Side-chain replacements in a minibinder for an archaeal DUF4760 protein

The starting design was a 92-residue minibinder that laid two helices against a DUF4760 domain-containing protein from Archaea. All structures and outcomes here were computed, not measured, and real binding may differ.

Target sequence: MDLETAANIGEALGGLAILVTLLFGLRQIRDWNQTRRFEIAQSVATRFESPLFQYGIVVVVLKVREDMTLEELSDLSREEKDALNSFSLGLNSLGIQVFNRLVPIEIVATYLQPFTTIMGPRLRVLSSLLMENAYANQLGEGIQDYGNGRMADAGLDWMIWLVDRLDEYPYPEAPAHVLHKDWEY

Starting binder sequence: MAKLPKLNLNLNFPINADSLTRQQVIALAIIQTGIEDLKKMRKRIKKNPSEKLEKKYDRSLRRFKQFVESVQYAFSDDEFFKAVLKVILEDD

Predicted structure:
Amino acid sequence: MDLETAANIGEALGGLAILVTLLFGLRQIRDWNQTRRFEIAQSVATRFESPLFQYGIVVVVLKVREDMTLEELSDLSREEKDALNSFSLGLNSLGIQVFNRLVPIEIVATYLQPFTTIMGPRLRVLSSLLMENAYANQLGEGIQDYGNGRMADAGLDWMIWLVDRLDEYPYPEAPAHVLHKDWEY
Amino acid sequence: MAKLPKLNLNLNFPINADSLTRQQVIALAIIQTGIEDLKKMRKRIKKNPSEKLEKKYDRSLRRFKQFVESVQYAFSDDEFFKAVLKVILEDD
Repeated sequence: MDLETAANIGEALGGLAILVTLLFGLRQIRDWNQTRRFEIAQSVATRFESPLFQYGIVVVVLKVREDMTLEELSDLSREEKDALNSFSLGLNSLGIQVFNRLVPIEIVATYLQPFTTIMGPRLRVLSSLLMENAYANQLGEGIQDYGNGRMADAGLDWMIWLVDRLDEYPYPEAPAHVLHKDWEY
Repeated sequence: MAKLPKLNLNLNFPINADSLTRQQVIALAIIQTGIEDLKKMRKRIKKNPSEKLEKKYDRSLRRFKQFVESVQYAFSDDEFFKAVLKVILEDD
């Protein structure tokens, strides 16, 4: 085997090794993305499975009326305030995660979108009341039990941002069991 | 673990809310409140018609009906729950 033939064989084998390395790398990227999507979906599901978070949904729906006052918010039981705080802070954190592209809004919409029509106005009231109390606390006049970490003190801007994005997100034409009736295995 | 609040259902017959699952309580709370919100929105439209508010009402109503259909499907084998839901929906 002359030197030129040996060099050509060496170059061909090197090119094949590069191609195999690239194909293996592309498969690892695909597998990593599938695993990451599962972990994200499970993280969201675990949040919605929390009893305190679910209780917060009930508190928002039944207790946070559109005409609610700060005094009425203060009169909620400690248990109701804790649930409300868990739900609202959880949504605010989820909003940050969606904004930063760490959680796809598609996954969040699966869990939240059915509720946002009823919850959205009430979450805006809650945000407004928490901002009102935070401002009053700066003047020494606010409700101190809310300002010591049991209720959010910042109006939950990322929660409101998330609710707005879910209102804009496409809504399915039918419930999932009807829309996906012919889902292929 | 936090206890669920008692659901305030405006019904003419006795209901033991402790016989309902957490998901059923949440679903009924959302449906009852959604009916109230839709009624308020219709009253506002009658008093001060607005194309924006009418579009919001139509969107809200469509989404509410889909949610009710999902709830009816999810609990289709629970006769007590179906009876409670029927009363709430017919007491519009």

The binder's first helix followed a largely nonpolar stretch of target helix from P51 to L62, and its D37 formed a salt bridge with target R122. The second helix covered target P114 and F115 and ran beside the target loop from Y171 to P175.

The first mutant changed R to M at position 63 and Q to W at position 66, in the second helix. R63 had hydrogen-bonded to the target backbone at D167, Q66 had done so at P172 and E173, and both touched target Y171. Predicted affinity decreased sharply, and the binder could not be placed reliably. Losing those hydrogen bonds was a plausible cause, as was the bulk of tryptophan.

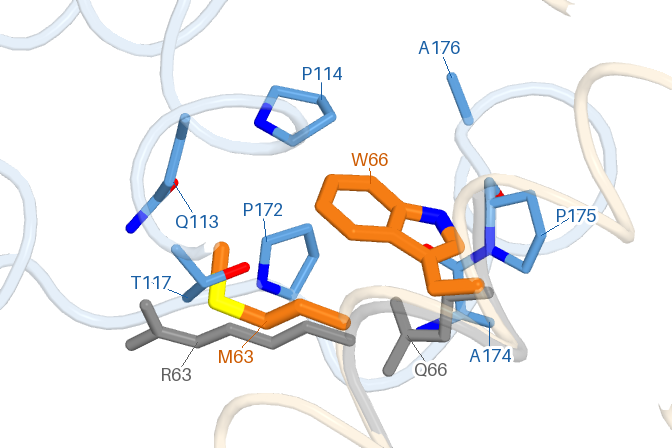
Binder R to M at position 63 and Q to W at position 66 are shown near target P114, P172 and P175, with old side chains gray, new ones orange and target residues blue. In every panel, a dashed line is a polar contact in that particular model; only those that persist from model to model count as bonds in the text.

Next came K to E at position 3, a loop site with no lasting target contact, and T to V at position 33, in the first helix. T33 had rested against target V61 and I118 and hydrogen-bonded to the V61 backbone. The pair was predicted to be harmful, leaving the binding geometry uncertain. Valine has threonine's shape but lacks its hydroxyl, so the missing bond may have mattered.

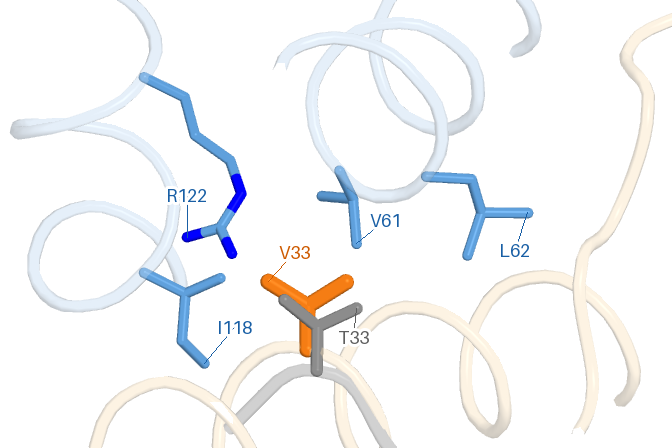
Binder T to V at position 33 is shown with target V61, L62, I118 and R122.

Another mutant combined L to P at position 9, a loop residue without a steady partner, and S to Q at position 60, where the second helix grazed target T117. Predicted affinity increased, and this mutant replaced the start as the reference, the design on which further replacements were made and judged. The binder shifted, and Q60 lay against T117 while P9 remained free. Glutamine's reach or a stiffer loop could have contributed.

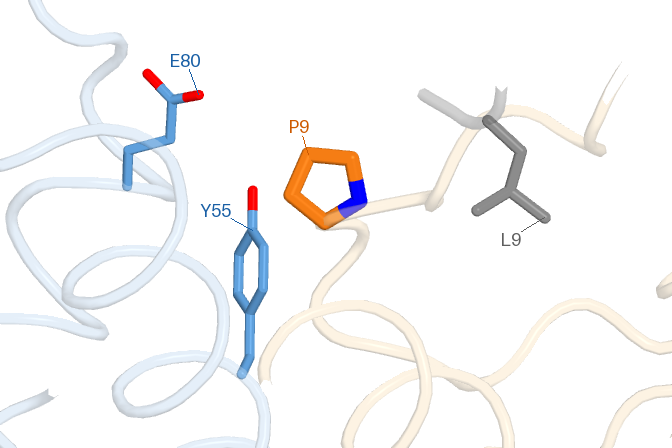
Binder L to P at position 9 is shown with target Y55 and E80.

L to M at position 11 was then paired with A to F at position 29. Loop residue L11 had no consistent contact, whereas A29 in the first helix sat against target L62. This was predicted to be very harmful, and no dependable complex emerged. A phenyl ring probably could not fit where a methyl group had allowed the helices to approach closely.

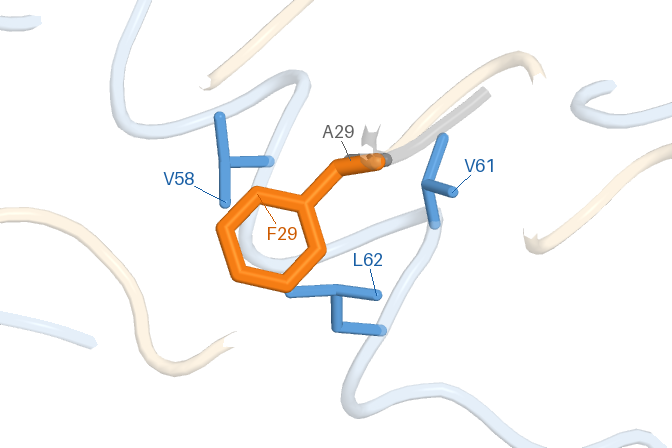
Binder A to F at position 29 is shown beside target V58, V61 and L62.

In the second helix, E to T at position 69 accompanied Y to N at position 73. Both old residues had leaned on target H177, and E69 also on P175. Predicted affinity decreased greatly, with no trustworthy placement of the binder. The shorter side chains may have failed to cover these two target rings.

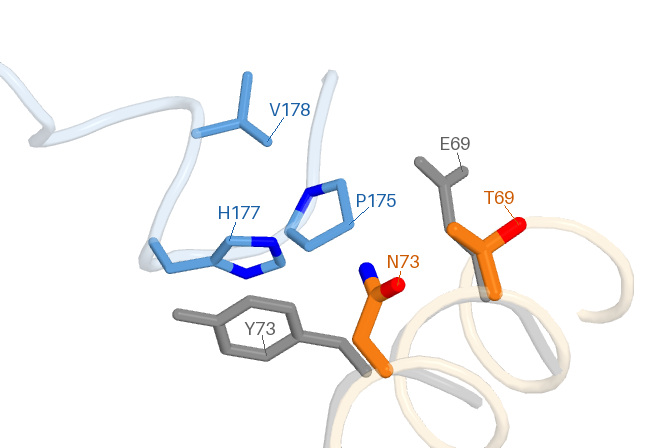
Binder E to T at position 69 and Y to N at position 73 are shown with target P175, H177 and V178.

The following mutant carried A to L at position 29, S to L at position 70 and Y to S at position 73. On the target, A29 had met L62, S70 had brushed P175 and H177, and Y73 had covered H177. The set was predicted to be strongly harmful, and its docking was unresolved. Crowding at 29 and loss of the ring at 73 were again suspects, though neither was tested alone.

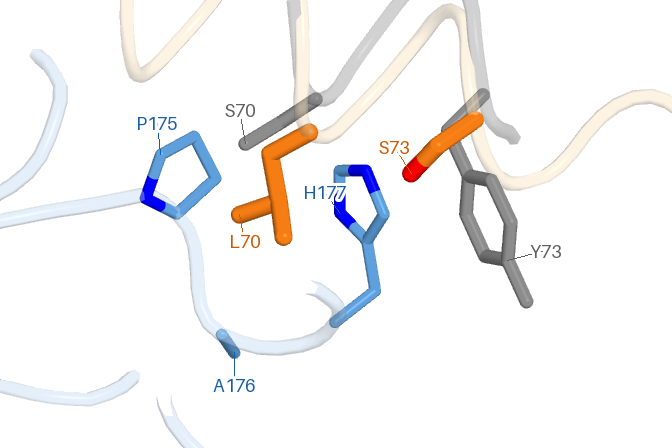
Binder S to L at position 70 and Y to S at position 73 are shown with target P175, A176 and H177.

N to T at position 8, in the loop, came with L to T at position 20 and I to V at position 26, in the first helix. Only I26 had steady partners, target Q54 and V58. Predicted affinity increased greatly, and this mutant became the reference. V26 kept both partners and added target I57, T8 grazed target L62, and T20 stayed unengaged. The binder also shifted, bringing its F13 onto target Q54, Y55 and V58, while its R22 ceased packing against Q54. The smaller valine may have let helix and loop settle together, but the three replacements were not separated.

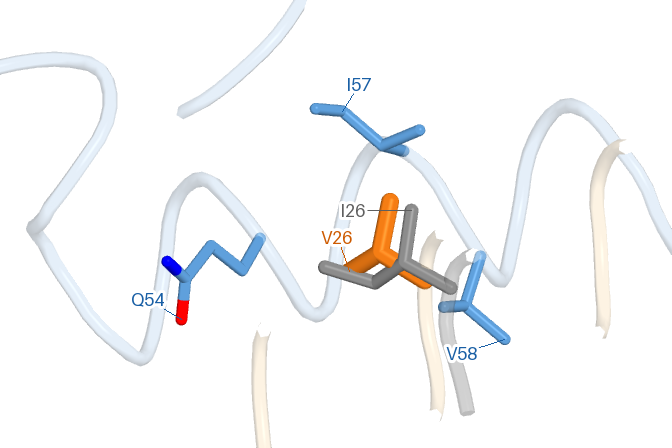
Binder I to V at position 26 is shown among target Q54, I57 and V58.

The next mutant changed F to L at position 13, R to D at position 63 and E to I at position 69. F13 had lain across target Q54, Y55 and V58, R63 against Y171, and E69 against P175 and H177. Predicted affinity decreased steeply. In the shifted complex, binder L13 retained only Y55, I69 only P175, and D63 merely skimmed target P114 and T117. Reduced packing at these sites probably outweighed a new hydrogen bond from binder R59 to the target D167 backbone.

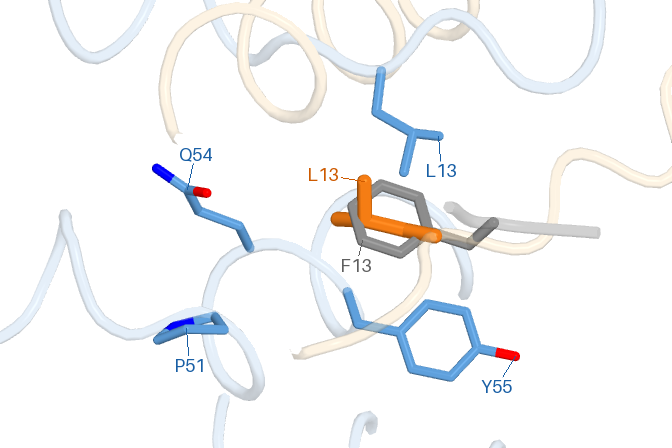
Binder F to L at position 13 is shown with target P51, Q54 and Y55.

I to L at position 15 was tried with R to K at position 59. Loop residue I15 had touched target P51 and L52, while R59 in the second helix had no regular partner. The pair was predicted to be harmless, and the reference stood. L15 traded target L52 for Y55, and K59 stayed free, suggesting that this patch accepted either branched hydrocarbon.

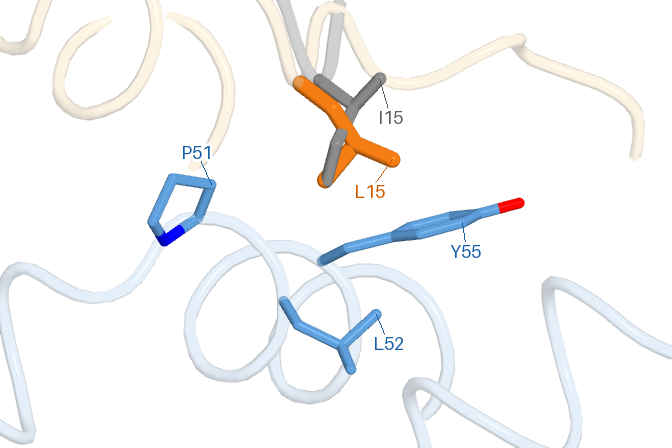
Binder I to L at position 15 is shown with target P51, L52 and Y55.

Three residues without steady target contacts were then replaced: K to F at position 56 and R to F at position 62 in the second helix, and F to A at position 81 in the third. Predicted affinity decreased. Only F62 reached the target, at E173. The binder moved, gaining hydrogen bonds to target K63, T117 and Y171 but lifting its E69 off P175 and H177. That loss, or weaker packing within the binder without F81, might have been responsible.

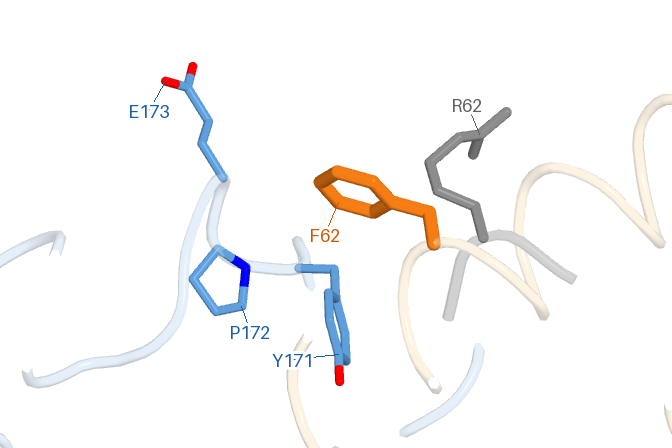
Binder R to F at position 62 is shown beside target Y171, P172 and E173.

I to L at position 15 returned alongside Q to S at position 60 and S to T at position 70. I15 had contacted target P51 and L52, Q60 had met T117, and S70 had lightly touched P175 and H177. Predicted affinity was essentially unchanged, so the reference was kept. L15 again found Y55, while S60 and T70 made only glancing contacts. Binder R22 gained a salt bridge to target E49, and binder E69 left H177. Glutamine at 60 thus seemed dispensable in this setting.

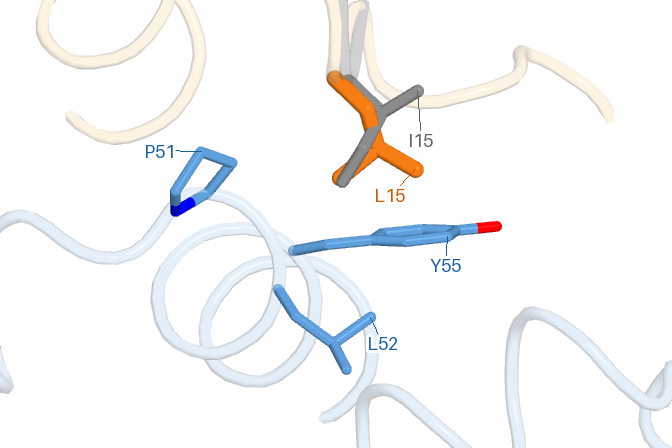
Target P51, L52 and Y55 are drawn around the binder's I to L replacement at position 15.

Another mutant joined R to K at position 59 with F to Y at position 75, both second-helix sites lacking stable contacts. It was predicted to be harmless and was not carried forward. K59 formed a salt bridge with target D167, and Y75 touched target L13 and hydrogen-bonded to its backbone. These gains may have been offset as binder T33 lost target I118 and binder E69 lost H177.

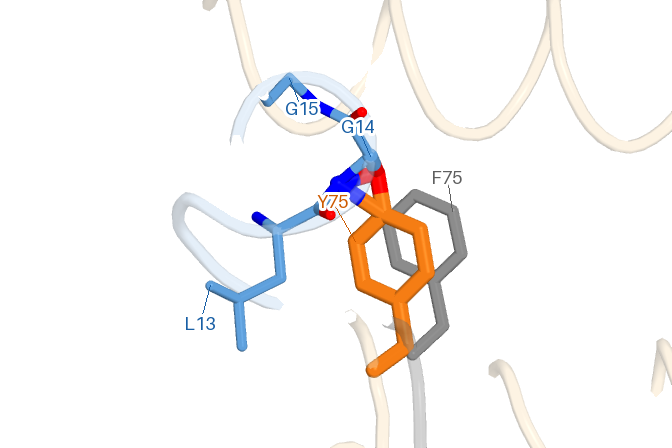
Binder F to Y at position 75 is shown with target L13, G14 and G15.

L to N at position 11 was combined with R to V at position 22. L11 had grazed target Y55 and E80, while R22 in the first helix had lain on target P51 and hydrogen-bonded to Q54 and the E49 backbone. A large decrease in predicted affinity followed. N11 had no lasting contact, and V22 only rested against Q54. Valine offers neither arginine's reach nor its side-chain hydrogen bonds, a likely explanation, although position 11 could also have contributed.

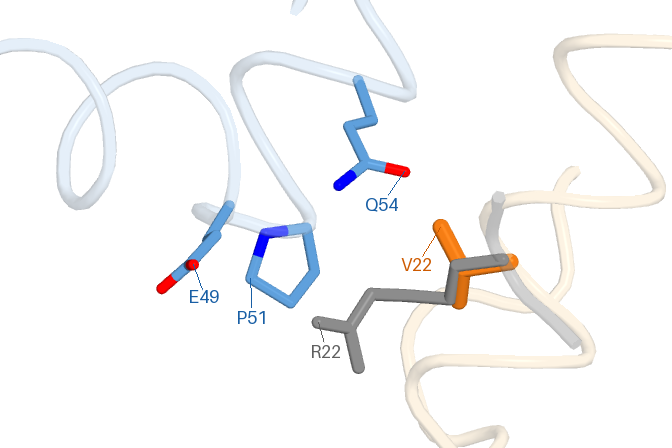
Binder R to V at position 22 is shown with target E49, P51 and Q54.

Q to T at position 23, in the first helix, accompanied S to T at position 70. Q23 had only skimmed target E49 and Q54, as S70 had P175 and H177. The replacements were predicted to be harmless, leaving the reference in place. T23 hydrogen-bonded to Q54 and T70 remained marginal. The contacts did not explain why the extra bond brought no benefit.

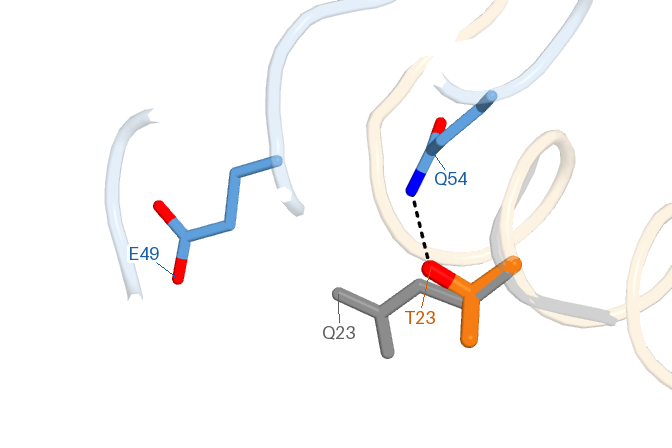
Binder Q to T at position 23 is shown with target E49 and Q54.

Q to S at position 60 was also paired with Q to N at position 66. Q60 had touched target T117, while Q66 had hydrogen-bonded to the target backbone at P172 and E173 and lain against A174 and P175. Predicted affinity stayed about level, and the reference was retained. S60 grazed T117, and N66 lost the backbone bonds but nestled against Y171, A174 and P175. A shift may have compensated: binder R22 and R63 formed salt bridges with target E49 and D167, respectively, and the R63 backbone hydrogen-bonded to Y171.

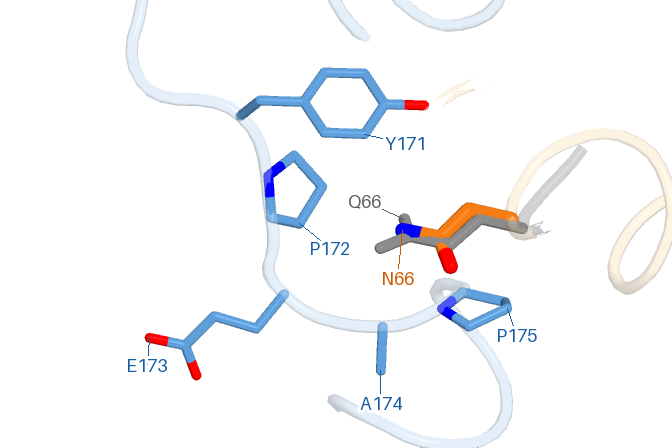
Binder Q to N at position 66 is shown along target Y171 to P175.

The best design overall carried N to T at position 8, L to P at position 9, L to T at position 20, I to V at position 26 and S to Q at position 60. Its interface was modelled with confidence, and its predicted affinity was far above that of the start.

Final binder sequence: MAKLPKLTPNLNFPINADSTTRQQVVALAIIQTGIEDLKKMRKRIKKNPSEKLEKKYDRQLRRFKQFVESVQYAFSDDEFFKAVLKVILEDD

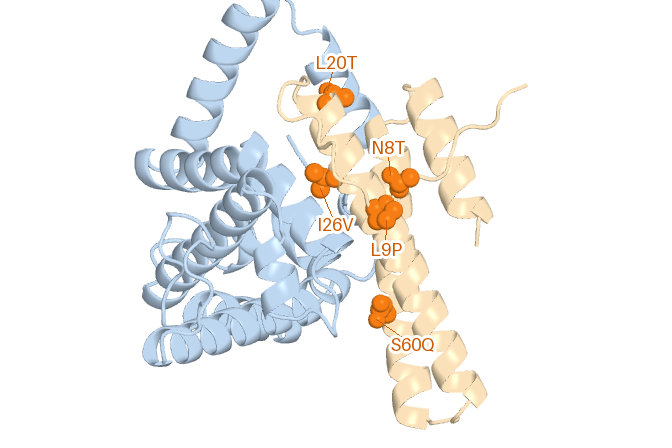
The whole final complex is shown with the target pale blue, the binder pale orange and side chains that differ from the start as orange spheres.

The predictions favored close nonpolar cover of the target helix from P51 to L62: an aromatic ring at binder position 13, isoleucine or leucine at 15, a compact valine at 26 and a small alanine at 29. Around this patch they favored keeping a long hydrogen-bond donor at 22 and threonine at 33. Binder I30 and F67 covered target F115, and binder D37 and R44 paired with target R122 and E66, though none of these was varied.

Along target Y171 to H177, the predictions favored binder R63, an amide at 66, E69 and an aromatic ring at 73. They disfavored mutants with bulk at 29 or 66, or with shorter side chains at 13, 22, 63, 69 or 73, although each such replacement was made alongside others. Extra polar contacts at the rim brought no clear predicted gain.